The target is an SRPBCC domain-containing protein from Arthrobacter.

Target sequence: MGNISETLYRTLIACPSERVWAELTATGVPRPWMWDSTLSGPLSEGSTYTMAYDGEDLISGTVLAVEQPVRLALTFNPQWNGTVATESPGVLEYTLEHAGEGCELTVRITGLYGASAISVDHDTPGIYAGLKAMLESFPVA

Starting nanobody, numbered sequentially along the chain: QLQLVESGGGLVQAGGSMRLSCAASRNISAYAVGWHRQAPGKQRELVAKIIGEKPTYADSVKGRFTISRDNTKNTVYLQMNSLKVEDTAVYYCAAESALLRVTYWGQGTQVTVSS

This is the structural model for those sequences.
Amino acid sequence: MGNISETLYRTLIACPSERVWAELTATGVPRPWMWDSTLSGPLSEGSTYTMAYDGEDLISGTVLAVEQPVRLALTFNPQWNGTVATESPGVLEYTLEHAGEGCELTVRITGLYGASAISVDHDTPGIYAGLKAMLESFPVA
Amino acid sequence: QLQLVESGGGLVQAGGSMRLSCAASRNISAYAVGWHRQAPGKQRELVAKIIGEKPTYADSVKGRFTISRDNTKNTVYLQMNSLKVEDTAVYYCAAESALLRVTYWGQGTQVTVSS
Repeated sequence: MGNISETLYRTLIACPSERVWAELTATGVPRPWMWDSTLSGPLSEGSTYTMAYDGEDLISGTVLAVEQPVRLALTFNPQWNGTVATESPGVLEYTLEHAGEGCELTVRITGLYGASAISVDHDTPGIYAGLKAMLESFPVA
Repeated sequence: QLQLVESGGGLVQAGGSMRLSCAASRNISAYAVGWHRQAPGKQRELVAKIIGEKPTYADSVKGRFTISRDNTKNTVYLQMNSLKVEDTAVYYCAAESALLRVTYWGQGTQVTVSS
């Protein structure tokens, strides 16, 4: 029987969905909420993207869907070490819904198996709680 | 490289309180951050950890210690109340990521609880 790991994280951010979208999709700059990693590539359907830490790829993939500012779906190819690079790719999906004056962010990561699934499950709560904290500390530029 | 610097340790009488601080050189919100301690001749043990906004504690400190963070100052705190002689140890701040396979440690701060 195959195991399909799912990581699901949902949080309410006191910030408009457009601002949350802008942070999730910022390219070419270090992202403090994601270890100062840099997201590269056009984020248009069918394009490829990479996420790099300290000049090395952590994750790469293909953009599956871009429904600004409500849904972004990407394939998720782990690259951060040799073990995870041999594992099957997954899918990362962000869904943003209006919630009063703010935004409910749902982060869903599916299809990972083995070491990558464990690492993603461990780190995901901190990453997006950090995004929330950052956005709420600097609510409008 | 992420640098962590602990402060706030020292000598305190049993039953007393003390607050430790850990200043980070950059944003640490994406890391699981926490405090470990090492008493003489013992292995280092986890005391408290906070992931996002969720704290967890070792059984030996529940109800007496509180971990918190201030993301605007890149700082993590450990409030220690009702201190016991058994709490005497070097306390280390740590920030970790499973994906990056890293743990960053501070240099440690001594806490000594006298009877």

All structures and binding changes described here come from computation, and none has been observed in an experiment.

The first round makes A98->H in the binder's CDR3, which is expected to enhance affinity. Alanine lies against the target's helical residues S119 and H122, with its backbone hydrogen-bonded to target D123. Histidine keeps these contacts and adds a hydrogen bond to S119, a plausible source of the gain. Next door, binder L99 exchanges its contact with target L58 for one with S119. This variant becomes the template, the design on which further mutations are made.

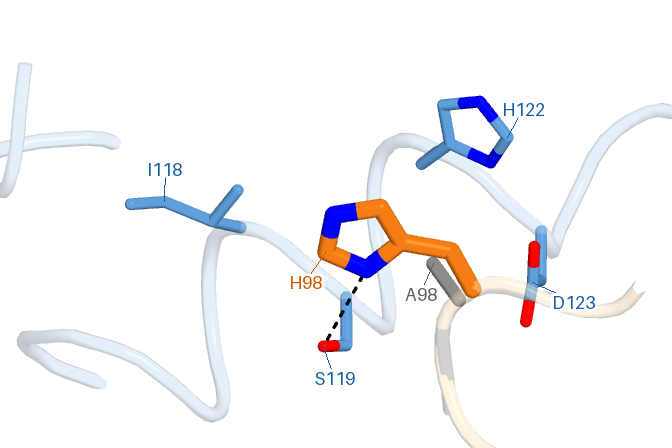
A98->H beside target S119, H122 and D123, with the old side chain in gray, the new one in orange and target residues in blue. In every panel, a dashed line is a polar contact in that particular model; some don't hold up in repeat predictions, and the text doesn't count them.

L100->F, also in CDR3, is computed to be strongly unfavorable. Leucine fits against a hydrophobic patch formed by target W35, Y53 and L58. With phenylalanine, the binder can no longer be placed reliably on the target. Both side chains are nonpolar, so the likely difficulty is shape: a rigid ring may not fit where a smaller, branched chain does.

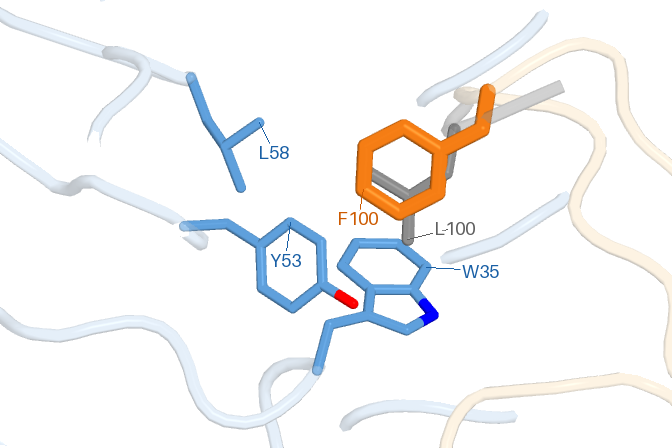
L100->F with target W35, Y53 and L58.

The next round combines S29->A + L99->Y + R101->E, and together they are expected to enhance affinity. In CDR1, alanine 29 only grazes target G126 and G130, where serine rested on G130. In CDR3, leucine 99 touches target W35, W80 and S119, whereas tyrosine reaches M34, W35, I59, W80, V120, D123 and I127 and keeps the backbone bond to D123. The larger ring appears to fill a mostly hydrophobic pocket. Arginine 101 hardly meets target N81, but glutamate hydrogen-bonds to it and lies against both W80 and N81.

Elsewhere, binder I51 and E96 gain contact with target P125 and H122, respectively. Binder N27 loses its packing against target P32, and hydrogen bonds are lost from the binder's A30 backbone to target W35 and from binder Y104 to target Y53. This round alone cannot divide the credit, and all three mutations enter the template.

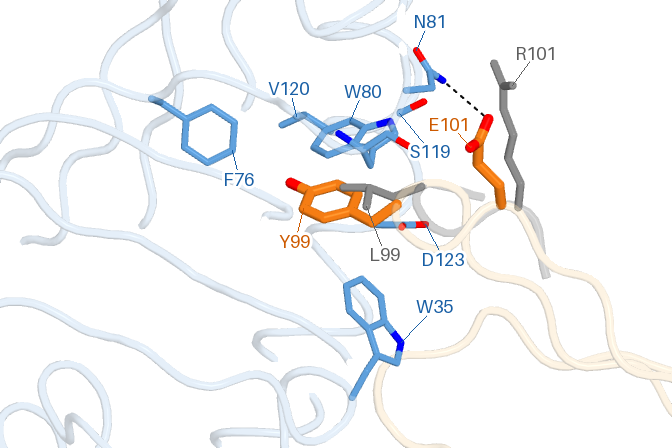
L99->Y and R101->E among target W35, F76, W80, N81, V120 and D123.

With N27->L + A30->V + S97->D, affinity is expected to be greatly reduced. In the template's CDR1, N27 skims target P32 and A30 sits against target W35 and I127. In CDR3, S97 touches W35 and hydrogen-bonds to target D123. The variant has no dependable binding geometry. Aspartate would put a negative charge beside D123, and valine may crowd W35, but neither effect is isolated. The template is unchanged.

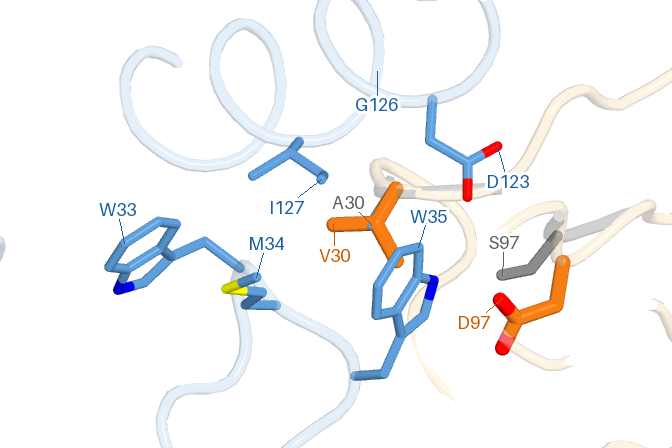
A30->V and S97->D, overlaid on the earlier design's pose, with target W35, D123, G126 and I127.

I51->A, in CDR2, is computed to be favorable. Isoleucine presses on P125 in the target helix, while alanine only brushes P125 and G126. At the same time, binder K49 gains a hydrogen bond to target H122. Removing bulk may let this part of the binder settle into a position that is worth more than the lost packing. A51 is carried forward.

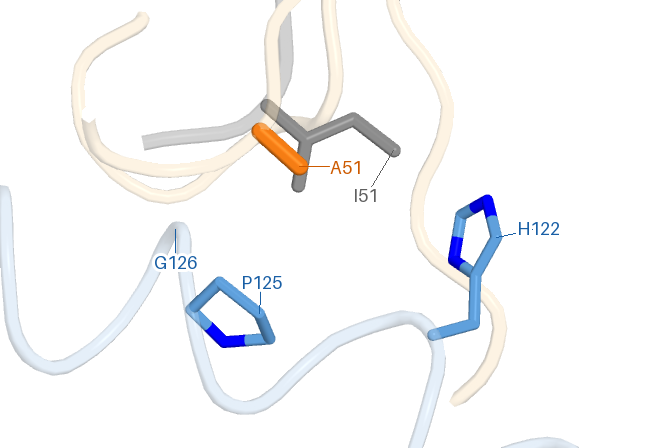
I51->A with target H122, P125 and G126.

At the adjacent CDR2 position, G52->A is expected to reduce affinity sharply. Glycine makes glancing contact with target P125, G126 and A129, and alanine makes firmer contact with target Y9 and P125. The added contact does not explain the loss. The methyl group may hold the loop away from its preferred position, or the loop may need a backbone conformation that glycine adopts most easily. The template keeps G52.

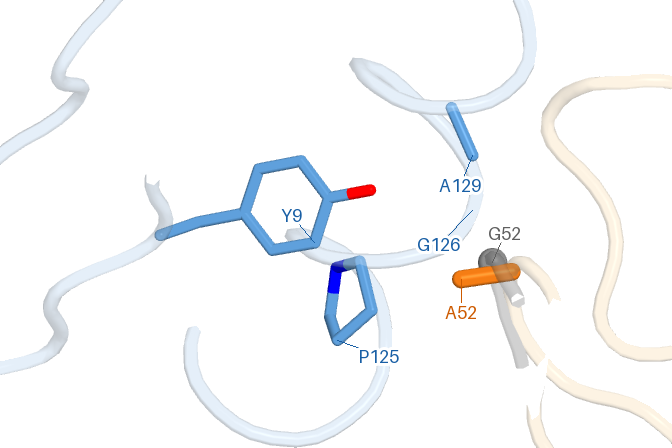
G52->A near target Y9, P125, G126 and A129.

The combination A30->V + S97->R + E101->W is computed to be highly unfavorable. It replaces the alanine against target W35 and I127, the serine bonded to target D123 and the glutamate bonded to target N81, and no trustworthy complex emerges. Each new side chain is larger, so crowding is a reasonable guess, even though arginine could in principle pair with D123. The blame cannot be assigned to one mutation, and none is kept.

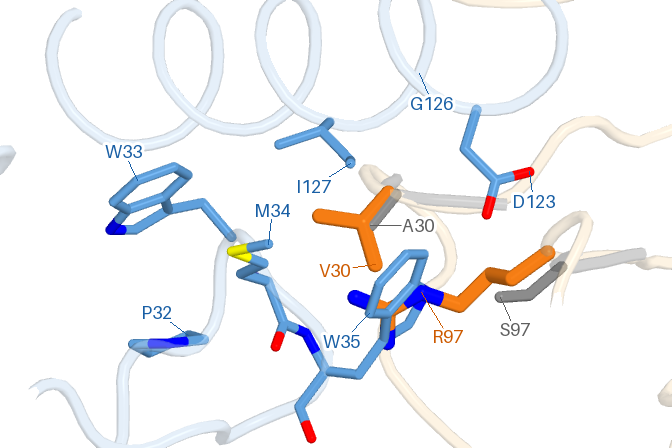
A30->V and S97->R, superimposed on the earlier design's pose, with target W33, W35, D123 and I127.

A large reduction in affinity is expected from H98->G. Glycine still hydrogen-bonds through its backbone to target S119 and D123, but the histidine's packing against S119 and H122 disappears, as does the bond from binder K49 to H122. New contacts from binder N27 to target P32 and from binder Y99 to S119 do not compensate. Backbone bonds alone seem insufficient here, and glycine may also loosen CDR3. H98 stays.

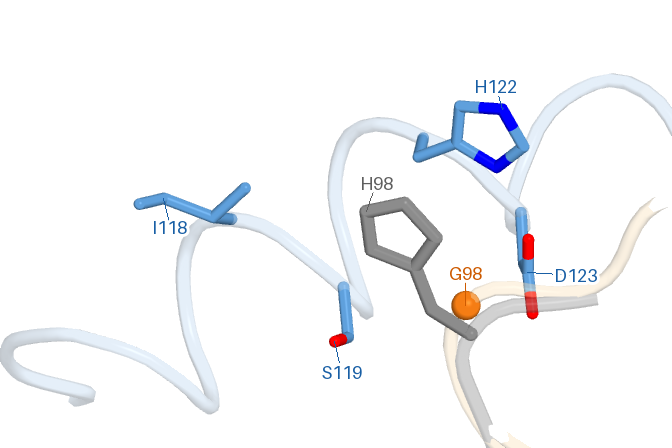
H98->G with target I118, S119, H122 and D123.

Y99->L restores the starting residue and is computed to be very unfavorable. Leucine retains target W35, W80 and the backbone bond to D123, and it picks up L58, but it gives up packing with M34, I59, F76, V120, D123 and I127. Binder K49 and E96 both lose their hydrogen bonds to target H122, and binder E101 parts from W80. This single mutation shows that tyrosine matters in the modelled complex, probably because filling the pocket also steadies neighboring contacts. The template retains Y99.

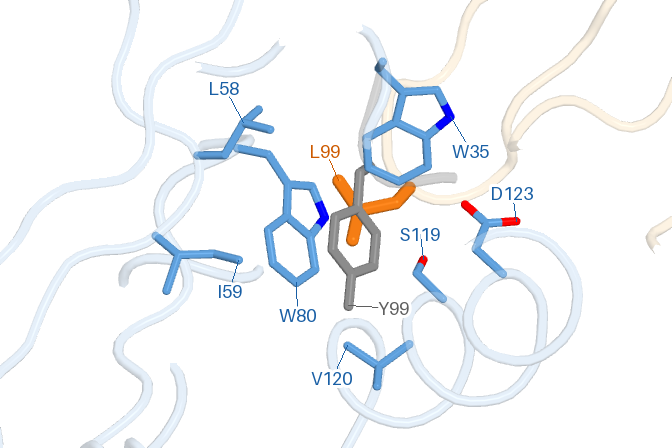
Y99->L among target W35, L58, I59, W80, V120 and D123.

E96->R, in CDR3, is expected to reduce affinity substantially. Glutamate lies against target H122 and hydrogen-bonds to it, whereas arginine finds no lasting partner on the target. The bonds from binder K49 to H122 and from binder H98 to target S119 also vanish, along with the contact between binder Y99 and target I127. A longer, oppositely charged side chain seems to disrupt the polar network around H122, and E96 remains in place.

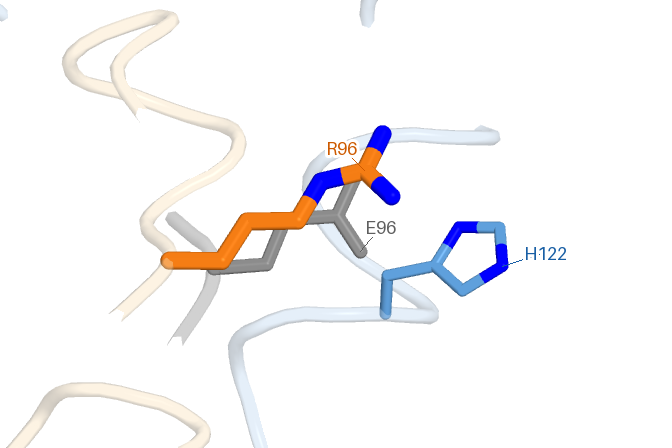
E96->R beside target H122.

In CDR1, Y31->V is computed to be markedly unfavorable. Both residues touch target W35 and no other contact changes, so the contacts leave this result unexplained. An aromatic ring may simply cover the tryptophan better than a short, branched side chain can. The mutation is not adopted.

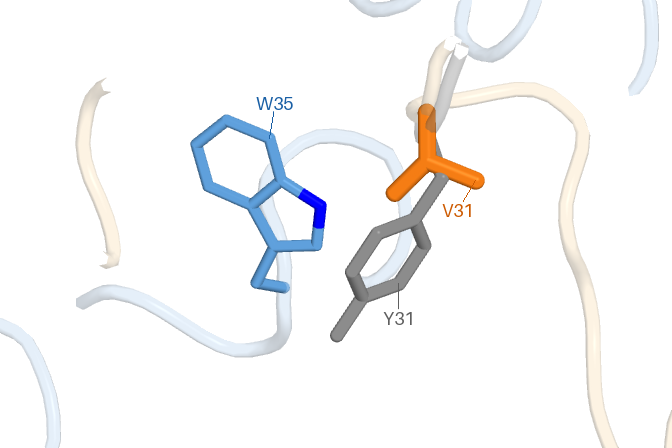
Y31->V beside target W35.

For A30->G, also in CDR1, the expected result is enhanced affinity. Alanine's packing against target W35 and I127 gives way to backbone hydrogen bonds, one to W35 and one to the backbone of target G126. Binder N27 gains a hydrogen bond to the backbone of target P32, and binder A29 now rests on target W33 and G130. Losing the methyl group apparently lets the loop lie closer to the surface. G30 joins the template.

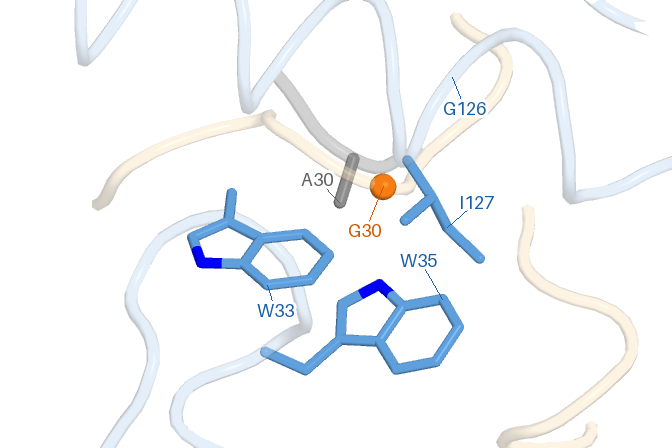
A30->G with target W33, W35, G126 and I127.

L100->Y is expected to reduce affinity severely. Leucine still occupies the patch of target W35, Y53 and L58 in the template, while the tyrosine variant yields no credible bound arrangement. Phenylalanine behaves the same way, which suggests that the ring is the obstacle, with or without a hydroxyl. Leucine is kept.

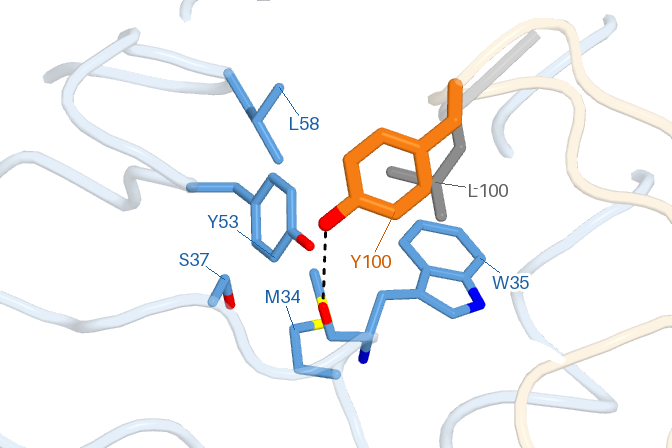
L100->Y with target M34, W35, S37, Y53 and L58.

The CDR3 mutations S97->R + H98->R + Y99->F are together computed to be strongly unfavorable. The template residues hydrogen-bond to target D123 and S119 and fill the pocket lined by target W35 and W80. The variant's placement is too uncertain for new contacts to be read. Adjacent arginines may crowd the helix or repel each other, and the effect of removing the tyrosine hydroxyl cannot be separated from theirs. The template stands.

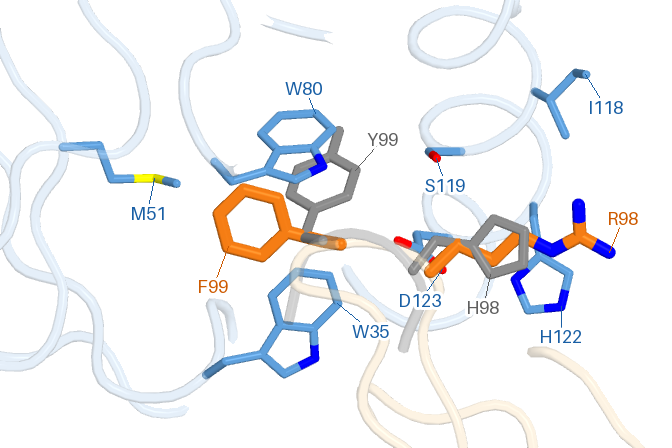
H98->R and Y99->F with target W35, W80, S119, H122 and D123.

G52->T is computed to be unfavorable. Glycine lightly touches target Y9, P125, G126 and A129. Threonine settles against P125 alone, and binder K49 gains packing with target H122. The penalty is milder than that of alanine on an earlier template, so size alone is an unlikely explanation. Both results fit a loop that benefits from glycine's backbone freedom, and G52 is retained.

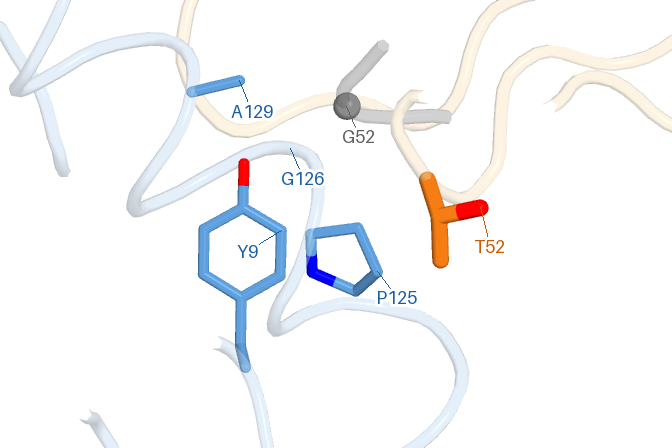
G52->T near target Y9, P125, G126 and A129.

The best design overall carries S29->A + A30->G + I51->A + A98->H + L99->Y + R101->E. These mutations are expected to enhance affinity greatly over the starting nanobody, and the interface is predicted with confidence.

Final sequence: QLQLVESGGGLVQAGGSMRLSCAASRNIAGYAVGWHRQAPGKQRELVAKIAGEKPTYADSVKGRFTISRDNTKNTVYLQMNSLKVEDTAVYYCAAESHYLEVTYWGQGTQVTVSS

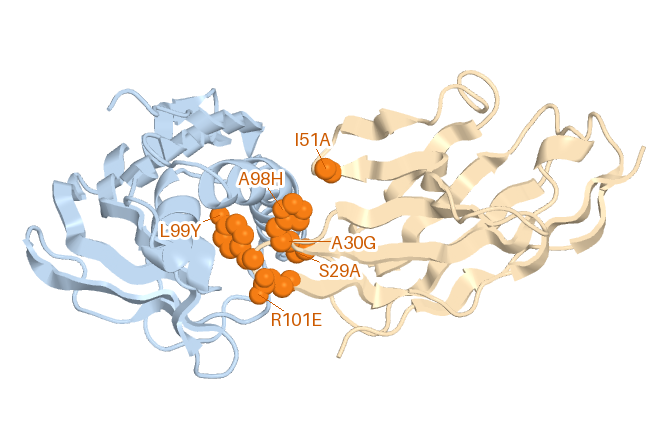
The whole final complex, with the target in pale blue, the binder in pale orange and the side chains that differ from the start as orange spheres.

The predictions favor a binder whose CDR3 engages both the hydrophobic surface around target W35 and W80 and the polar helical residues S119, H122 and D123. On the binder, this calls for tyrosine at 99 to fill the pocket and leucine at 100 to fit the neighboring patch. Around them, binder E96, S97 and H98 supply hydrogen bonds to target H122, D123 and S119, respectively, with binder K49 also holding H122. Binder E101 adds a bond to target N81, although its own contribution is never isolated.

In the binder's other loops, the predictions favor little bulk near the target helix: glycine at 30 and 52 and alanine at 51, with tyrosine retained at 31 against target W35. They disfavor phenylalanine or tyrosine at 100, arginine at 96, and the smaller side chains tried at 31, 98 and 99. Valine at 30 and charged residues at 97 also warrant caution, though they appear only in combinations.